# A nanobody against an Actinomycetota antibiotic biosynthesis monooxygenase

This site on the antibiotic biosynthesis monooxygenase from Actinomycetota bacterium poses a problem of mixed chemistry. Its helices, strands and loops present hydrophobic side chains alongside charged ones, and any polar group that a binder covers gives up some of its contact with water.

Target sequence: MAYFVFVRFKVRPGTINSFLPELEKAAKSTRTEVGCLQYEYAIDAADENAVILFEKYVDLAAFEVHRSMDYLKSFRSAVSELFDGEPLIIRGAQ

Starting nanobody (VHH, 126 residues): QVQLVESGGGLVQPGGSLRLSCAASGSISSLSERGWYRQAPGKQRELVAHIFNPDRIYYADSVKGRFTISRDNAKNTVYLQMNSLKPEDTAVYYCNEEKIRMAGNFIIGTWGDDSWGQGTQVTVSS

Numbering is sequential along each chain and follows no antibody scheme. Every structure here is predicted, and every change in binding is computed from those structures rather than measured.

In the starting model, the binder's framework residues Y37 and L47 and its CDR2 residue Y58 meet a target helix carrying L60, E64 and R67. CDR3 runs along the target strand containing I89 and R91. Each candidate is made from, and compared with, the parent sequence, meaning the best design so far.

## E98->Q

What E98->Q produces in the model is weaker binding. In the parent sequence, CDR3 residue E98 forms salt bridges with target R67 and R91. Glutamine has nearly the same shape and can still hydrogen bond, yet the candidate cannot be placed on the target with confidence. This suggests that the negative charge is what suits a position beside these arginines. E98 stays.

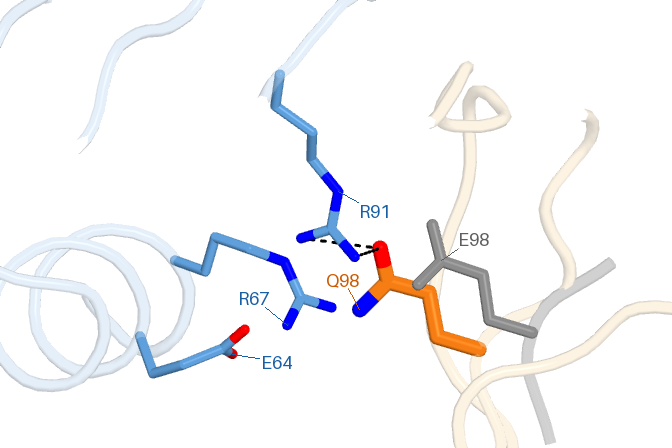
E98->Q near target E64, R67 and R91, with the old side chain in gray, the new one in orange and target residues in blue. In every panel, a dashed line is a polar contact in that particular model; the text counts only contacts that most of the models share.

## I107->F

With I107->F, the binder is predicted to bind the target less readily. CDR3 residue I107 shares a backbone hydrogen bond with target R91 and also rests against that residue. Phenylalanine offers the same backbone groups, but no reliable complex emerges. Its larger, rigid ring may fit poorly where the two backbones need to lie close together. The mutation is dropped.

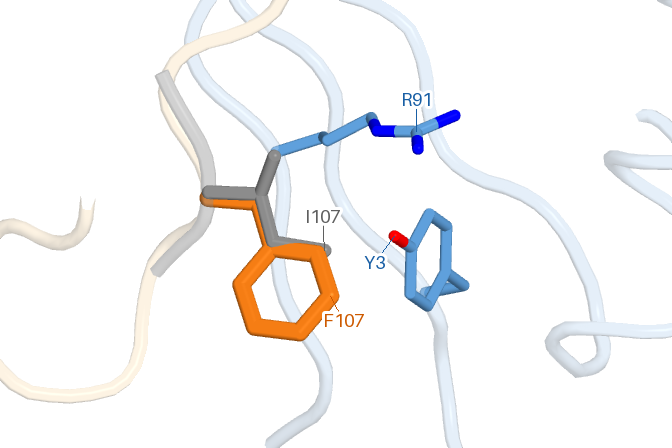
I107->F beside target Y3 and R91.

## N105->L + T110->E + D114->N

Once N105->L + T110->E + D114->N is introduced, the nanobody becomes a much weaker binder in the prediction. In the parent's CDR3, N105 only grazes target G92, T110 lightly touches target E86 and I89, and D114 forms a salt bridge with target R67.

The candidate's placement is too uncertain to show new contacts. Glutamate at 110 could repel target E86, and asparagine at 114 gives up an ion pair, but these effects cannot be separated here. None of the mutations is kept.

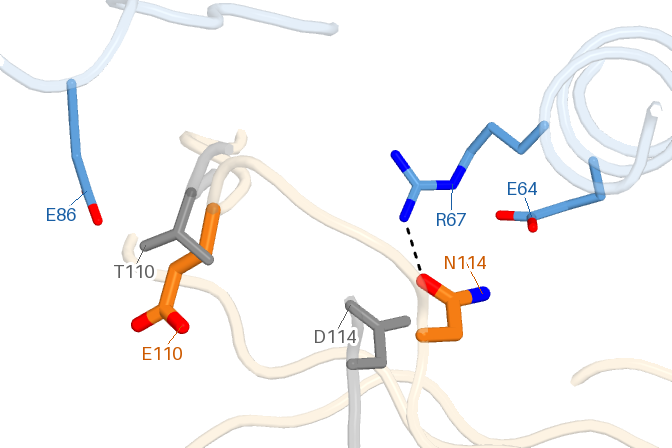
D114->N and T110->E with target E64, R67 and E86.

## G109->S

For the G109->S candidate, binding is expected to increase relative to the parent sequence. Both glycine and serine at this CDR3 position form a backbone hydrogen bond with target I89. Elsewhere, the salt bridges from binder D113 to target R76 and from binder D114 to target R67 disappear.

The contacts therefore do not explain the gain. One possibility is that serine, being less flexible than glycine, helps hold the loop in the shape that pairs with the target strand. S109 is carried forward.

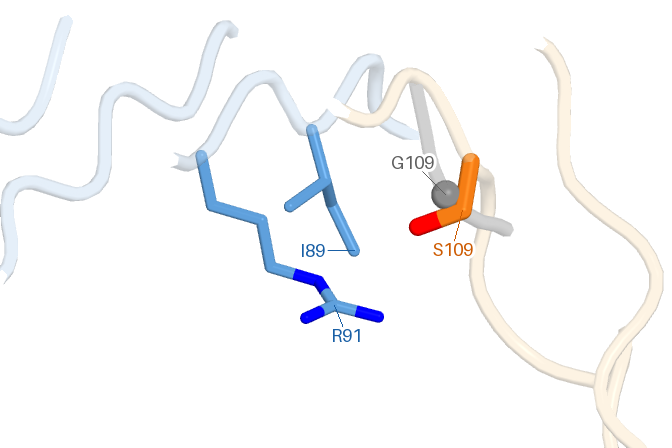
G109->S alongside target I89 and R91.

## I107->Q

When I107->Q is applied, the modelled hold on the target weakens sharply. The parent's isoleucine lies against target R91 while their backbones hydrogen bond, whereas glutamine leaves the binding arrangement unresolved. Arginine has a hydrocarbon stem beneath its charged tip, which can suit a nonpolar neighbour. With both aromatic and polar replacements losing ground, the position seems to prefer a compact aliphatic side chain. I107 remains.

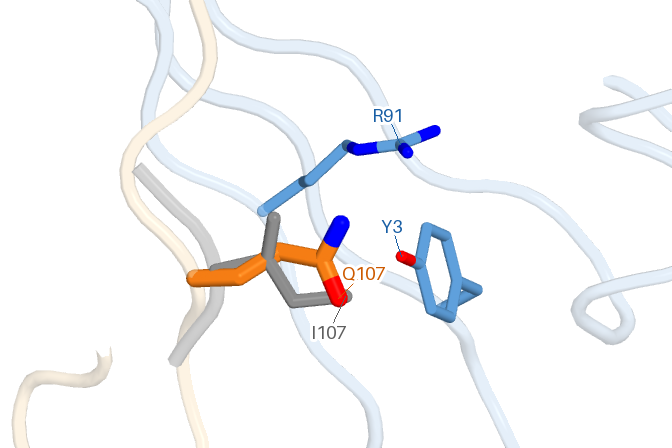
I107->Q with target Y3 and R91.

## W111->N

By the model's reckoning, the W111->N candidate is a weaker binder than the parent sequence. CDR3 residue W111 nestles among target F9, F75, R76, V79, F83, P87 and I89, a largely hydrophobic group drawn from helix, strands and loop. With asparagine, the model finds no convincing fit. A small polar amide probably cannot replace the broad indole ring against that surface. Tryptophan is retained.

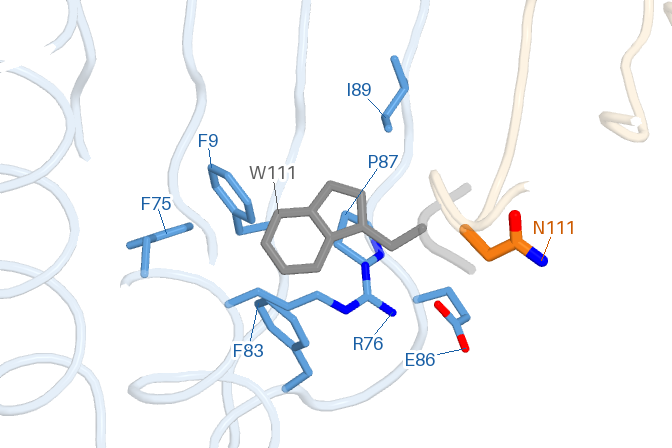
W111->N among target F9, F75, R76, F83, E86, P87 and I89.

## N105->L

On its own, N105->L produces weaker predicted binding. Binder N105 only brushes target G92, and leucine makes no lasting contact with the target. The hydrogen bond between framework Q44 and target S68 is also lost. Leucine may add hydrophobic surface with nothing to bury it against, though the local contacts do not account for the change at Q44. The parent sequence stands.

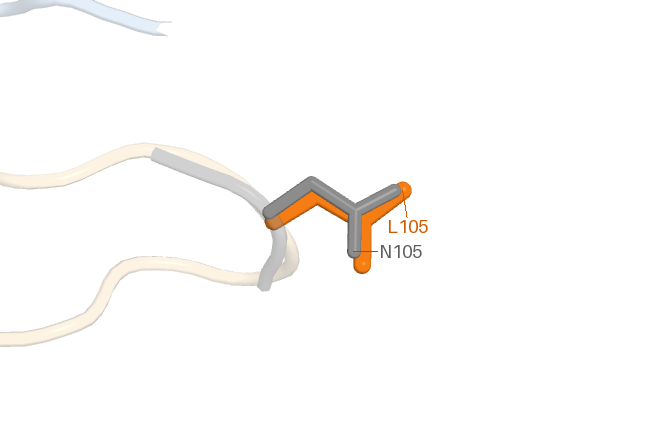
N105->L, with no target residue close enough to be drawn.

## E98->R

Carrying E98->R, the binder is predicted to bind far less readily. The glutamate that bridges target R67 and R91 becomes a longer, positively charged residue, and no dependable bound structure results. Repulsion from those arginines is a likely cause. This agrees with E98->Q, since both removing and reversing the negative charge are unfavorable. E98 is kept.

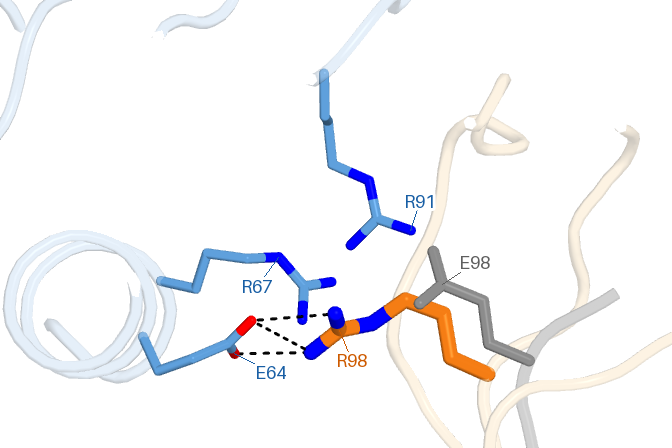
E98->R near target E64, R67 and R91.

## F52->I

Once F52->I is introduced, the nanobody becomes a tighter binder in the model. Neither residue at this CDR2 position keeps up a contact with the target, but a salt bridge appears between binder E33, in CDR1, and target R91. The effect looks indirect: replacing the ring with a smaller, branched side chain may let neighbouring loops settle differently. Whether the new bridge causes the gain is not established. I52 joins S109 in the parent sequence.

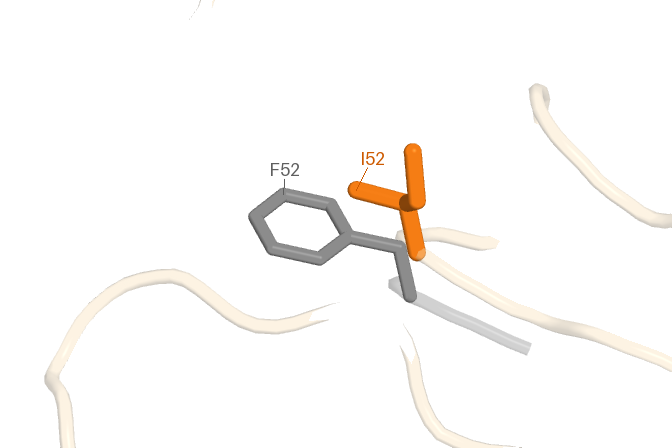
F52->I, with no target residue near enough to appear.

## F106->Q

With F106->Q, binding is expected to fall steeply relative to the parent sequence. CDR3 residue F106 lies against target I90, and glutamine still does, while binder W111 gains contact with target V79. The pattern of contacts alone does not explain the loss. Their chemistry may, because a polar amide gives up water beside isoleucine and gets no hydrogen bond from that side chain in return. The mutation is discarded.

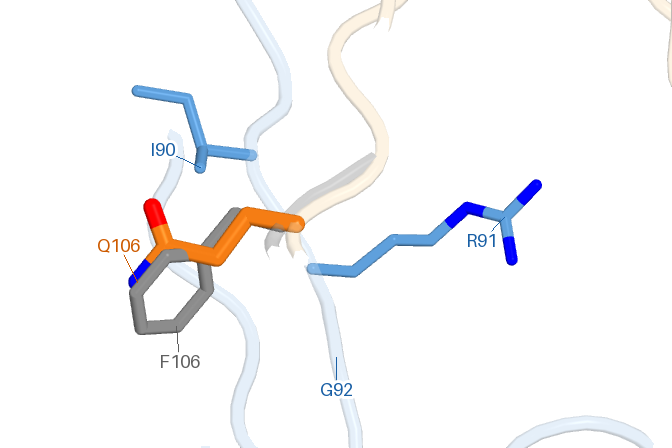
F106->Q beside target I90, R91 and G92.

## E33->D + F106->S + W111->S

When E33->D + F106->S + W111->S is applied, the computed association with the target weakens greatly. In the parent, E33 pairs with target R91 and F106 covers target I90. Binder W111 sits in the hydrophobic cluster and also shares a backbone hydrogen bond with target P87.

The model cannot settle on a complex for this candidate. Aspartate keeps the charge with a shorter reach, while the serines remove large nonpolar surfaces. Earlier single mutations make positions 106 and 111 plausible culprits, but each mutation's share is unknown. The set is dropped.

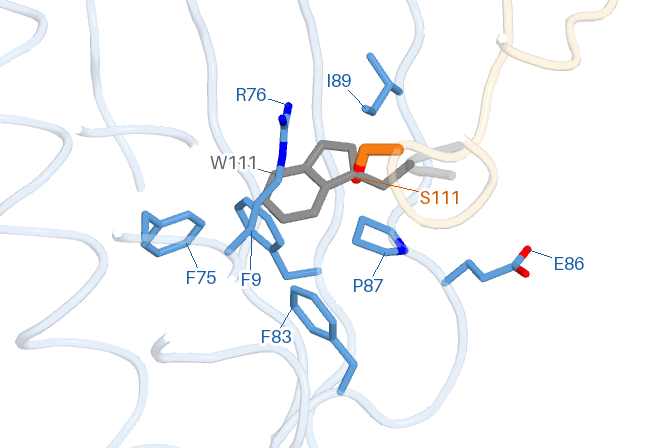
W111->S among target F9, F75, R76, F83, E86, P87 and I89.

## M102->L + N105->D + F106->L

The model rates M102->L + N105->D + F106->L a stronger binder than the parent sequence. CDR3 positions 102 and 105 have no persistent target contact before or after, and L106 takes over phenylalanine's packing against target I90.

Read beside F106->Q, this suggests that position 106 needs hydrophobic character but can do without an aromatic ring. The contacts give no clear reason for the improvement, and no single mutation can take the credit. All three are carried forward.

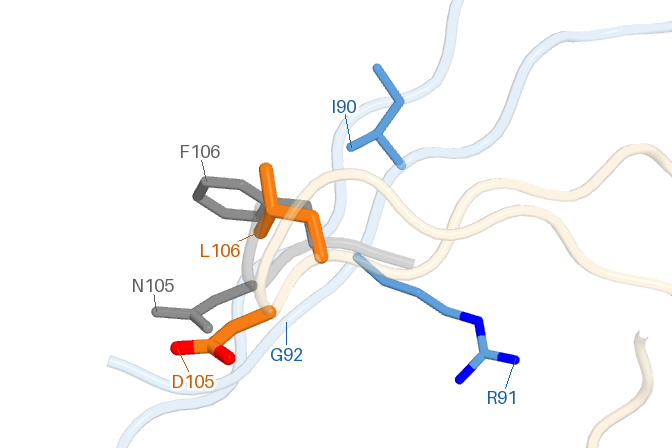
F106->L and N105->D with target I90, R91 and G92.

## H50->R

What H50->R yields is weaker modelled binding. CDR2 residue H50 makes only glancing contact with target E64. Although arginine could in principle pair with that glutamate, its positive charge ends up close to target R67 and R91. Repulsion from these probably outweighs any attraction to the acid. H50 stays.

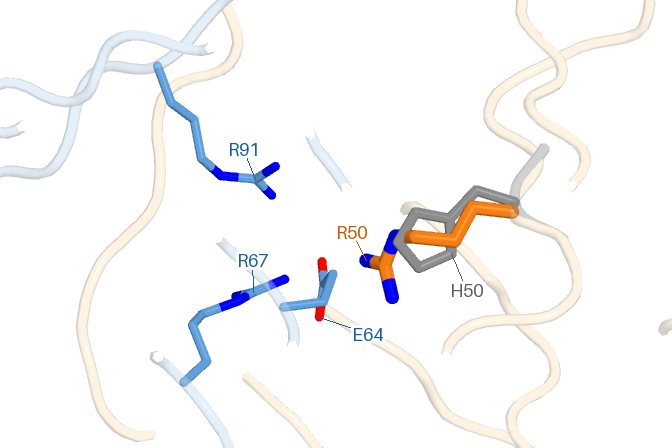
H50->R near target E64, R67 and R91.

## E98->K + I107->L + W111->K

With E98->K + I107->L + W111->K, the binder is predicted to engage the target far less readily. The parent uses E98 to bridge target R67 and R91, I107 to pair with and lean on target R91, and W111 to cover the hydrophobic cluster.

No trustworthy placement is found for the candidate. Lysine plausibly brings repulsion at 98 and a costly buried charge at 111. Against that background, the conservative change to leucine at 107 cannot be judged. The parent sequence is unchanged.

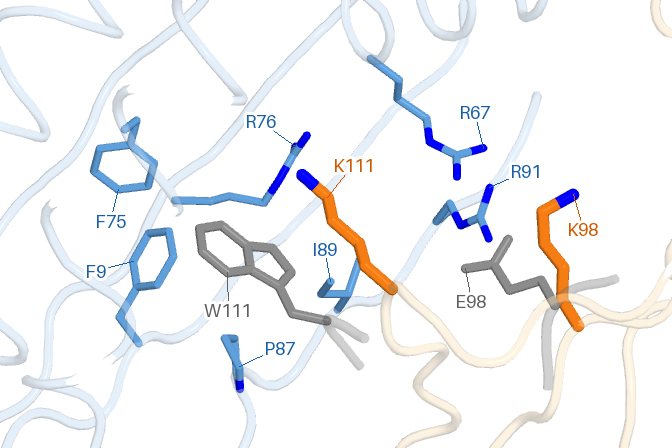
W111->K and E98->K with target F9, R67, F75, R76, P87, I89 and R91.

## E33->K + I108->F + S109->N

Once E33->K + I108->F + S109->N is introduced, the nanobody is predicted to be a much weaker binder. Beforehand, binder E33 forms a salt bridge with target R91, binder I108 rests on target I90, and the binder's S109 backbone bonds to that of target I89. Afterwards, the bound geometry is uncertain.

Lysine may repel target R91, and the bulkier residues at 108 and 109 may disturb the pairing of the backbones. The candidate does not distinguish these possibilities, and it is set aside.

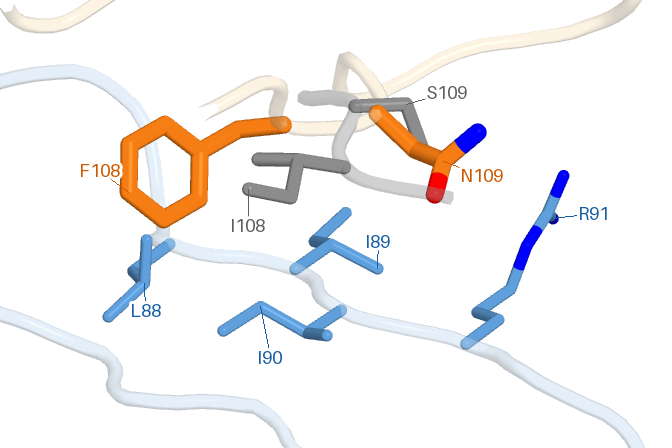
S109->N and I108->F along target L88, I89, I90 and R91.

## I28->D + E33->I + D114->I

For I28->D + E33->I + D114->I, binding is expected to increase over the parent sequence. CDR1 position 28 has no stable target contact in either form. Binder I33 gives up glutamate's salt bridge and only skims target R91. Binder I114 lightly touches target R67, whereas D114 in this parent has no regular partner on the target. Elsewhere, binder W111 gains a backbone hydrogen bond to target R76, and binder T110 loses its packing against target P87.

The gain belongs to the combination, and it suggests that the salt bridge from position 33 is dispensable in this setting. All three mutations are kept.

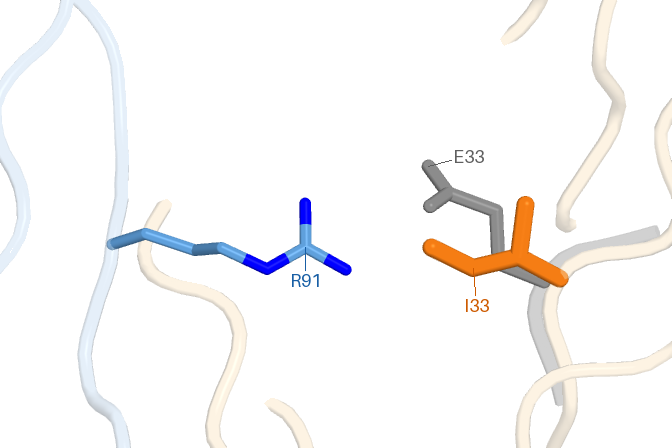
E33->I beside target R91.

## The resulting design

The best design overall carries I28->D + E33->I + F52->I + M102->L + N105->D + F106->L + G109->S + D114->I. Its predicted binding is far better than that of the starting nanobody, and its interface is modelled with confidence.

Final sequence: QVQLVESGGGLVQPGGSLRLSCAASGSDSSLSIRGWYRQAPGKQRELVAHIINPDRIYYADSVKGRFTISRDNAKNTVYLQMNSLKPEDTAVYYCNEEKIRLAGDLIISTWGDISWGQGTQVTVSS

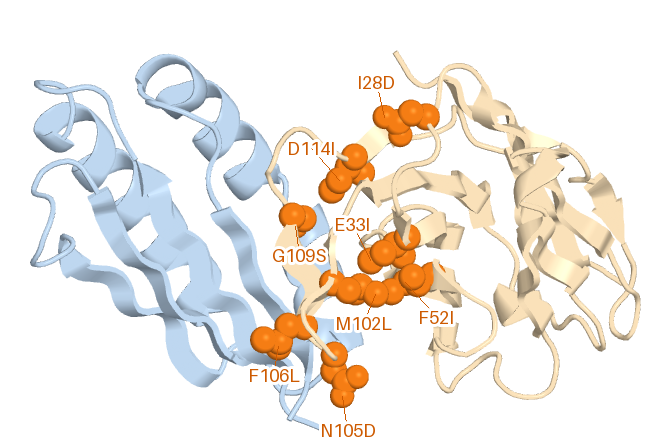
The whole final complex, with the target in pale blue, the binder in pale orange and side chains that differ from the start as orange spheres.

## What this target wants from a binder

The predictions favor an interface carried largely by CDR3. Binder position 98 suits a negatively charged glutamate facing target R67 and R91, and position 111 suits a large aromatic tryptophan against the cluster around target F9, F75 and F83. Along the target strand, binder I107 and S109 make backbone hydrogen bonds to target R91 and I89, with isoleucine preferred over phenylalanine or glutamine, and serine over glycine. Hydrophobic side chains at binder 106 and 108 cover target I90.

The helical side of the site is met by binder Y37 and L47 at target E64, binder L47 and Y58 at target L60, and binder Q44 at target S68 and M69. These binder residues are never mutated, so their preferences remain untested.

The predictions disfavor positive charge at binder 50 or 98, polar replacements at 106, 107 or 111, and leucine at 105. They tolerate losing the salt bridges from binder 33, 113 and 114, and they can reward a mutation away from direct contact, as at 52. They favor making such changes while preserving the glutamate at 98, the backbone pairing and the hydrophobic packing around it.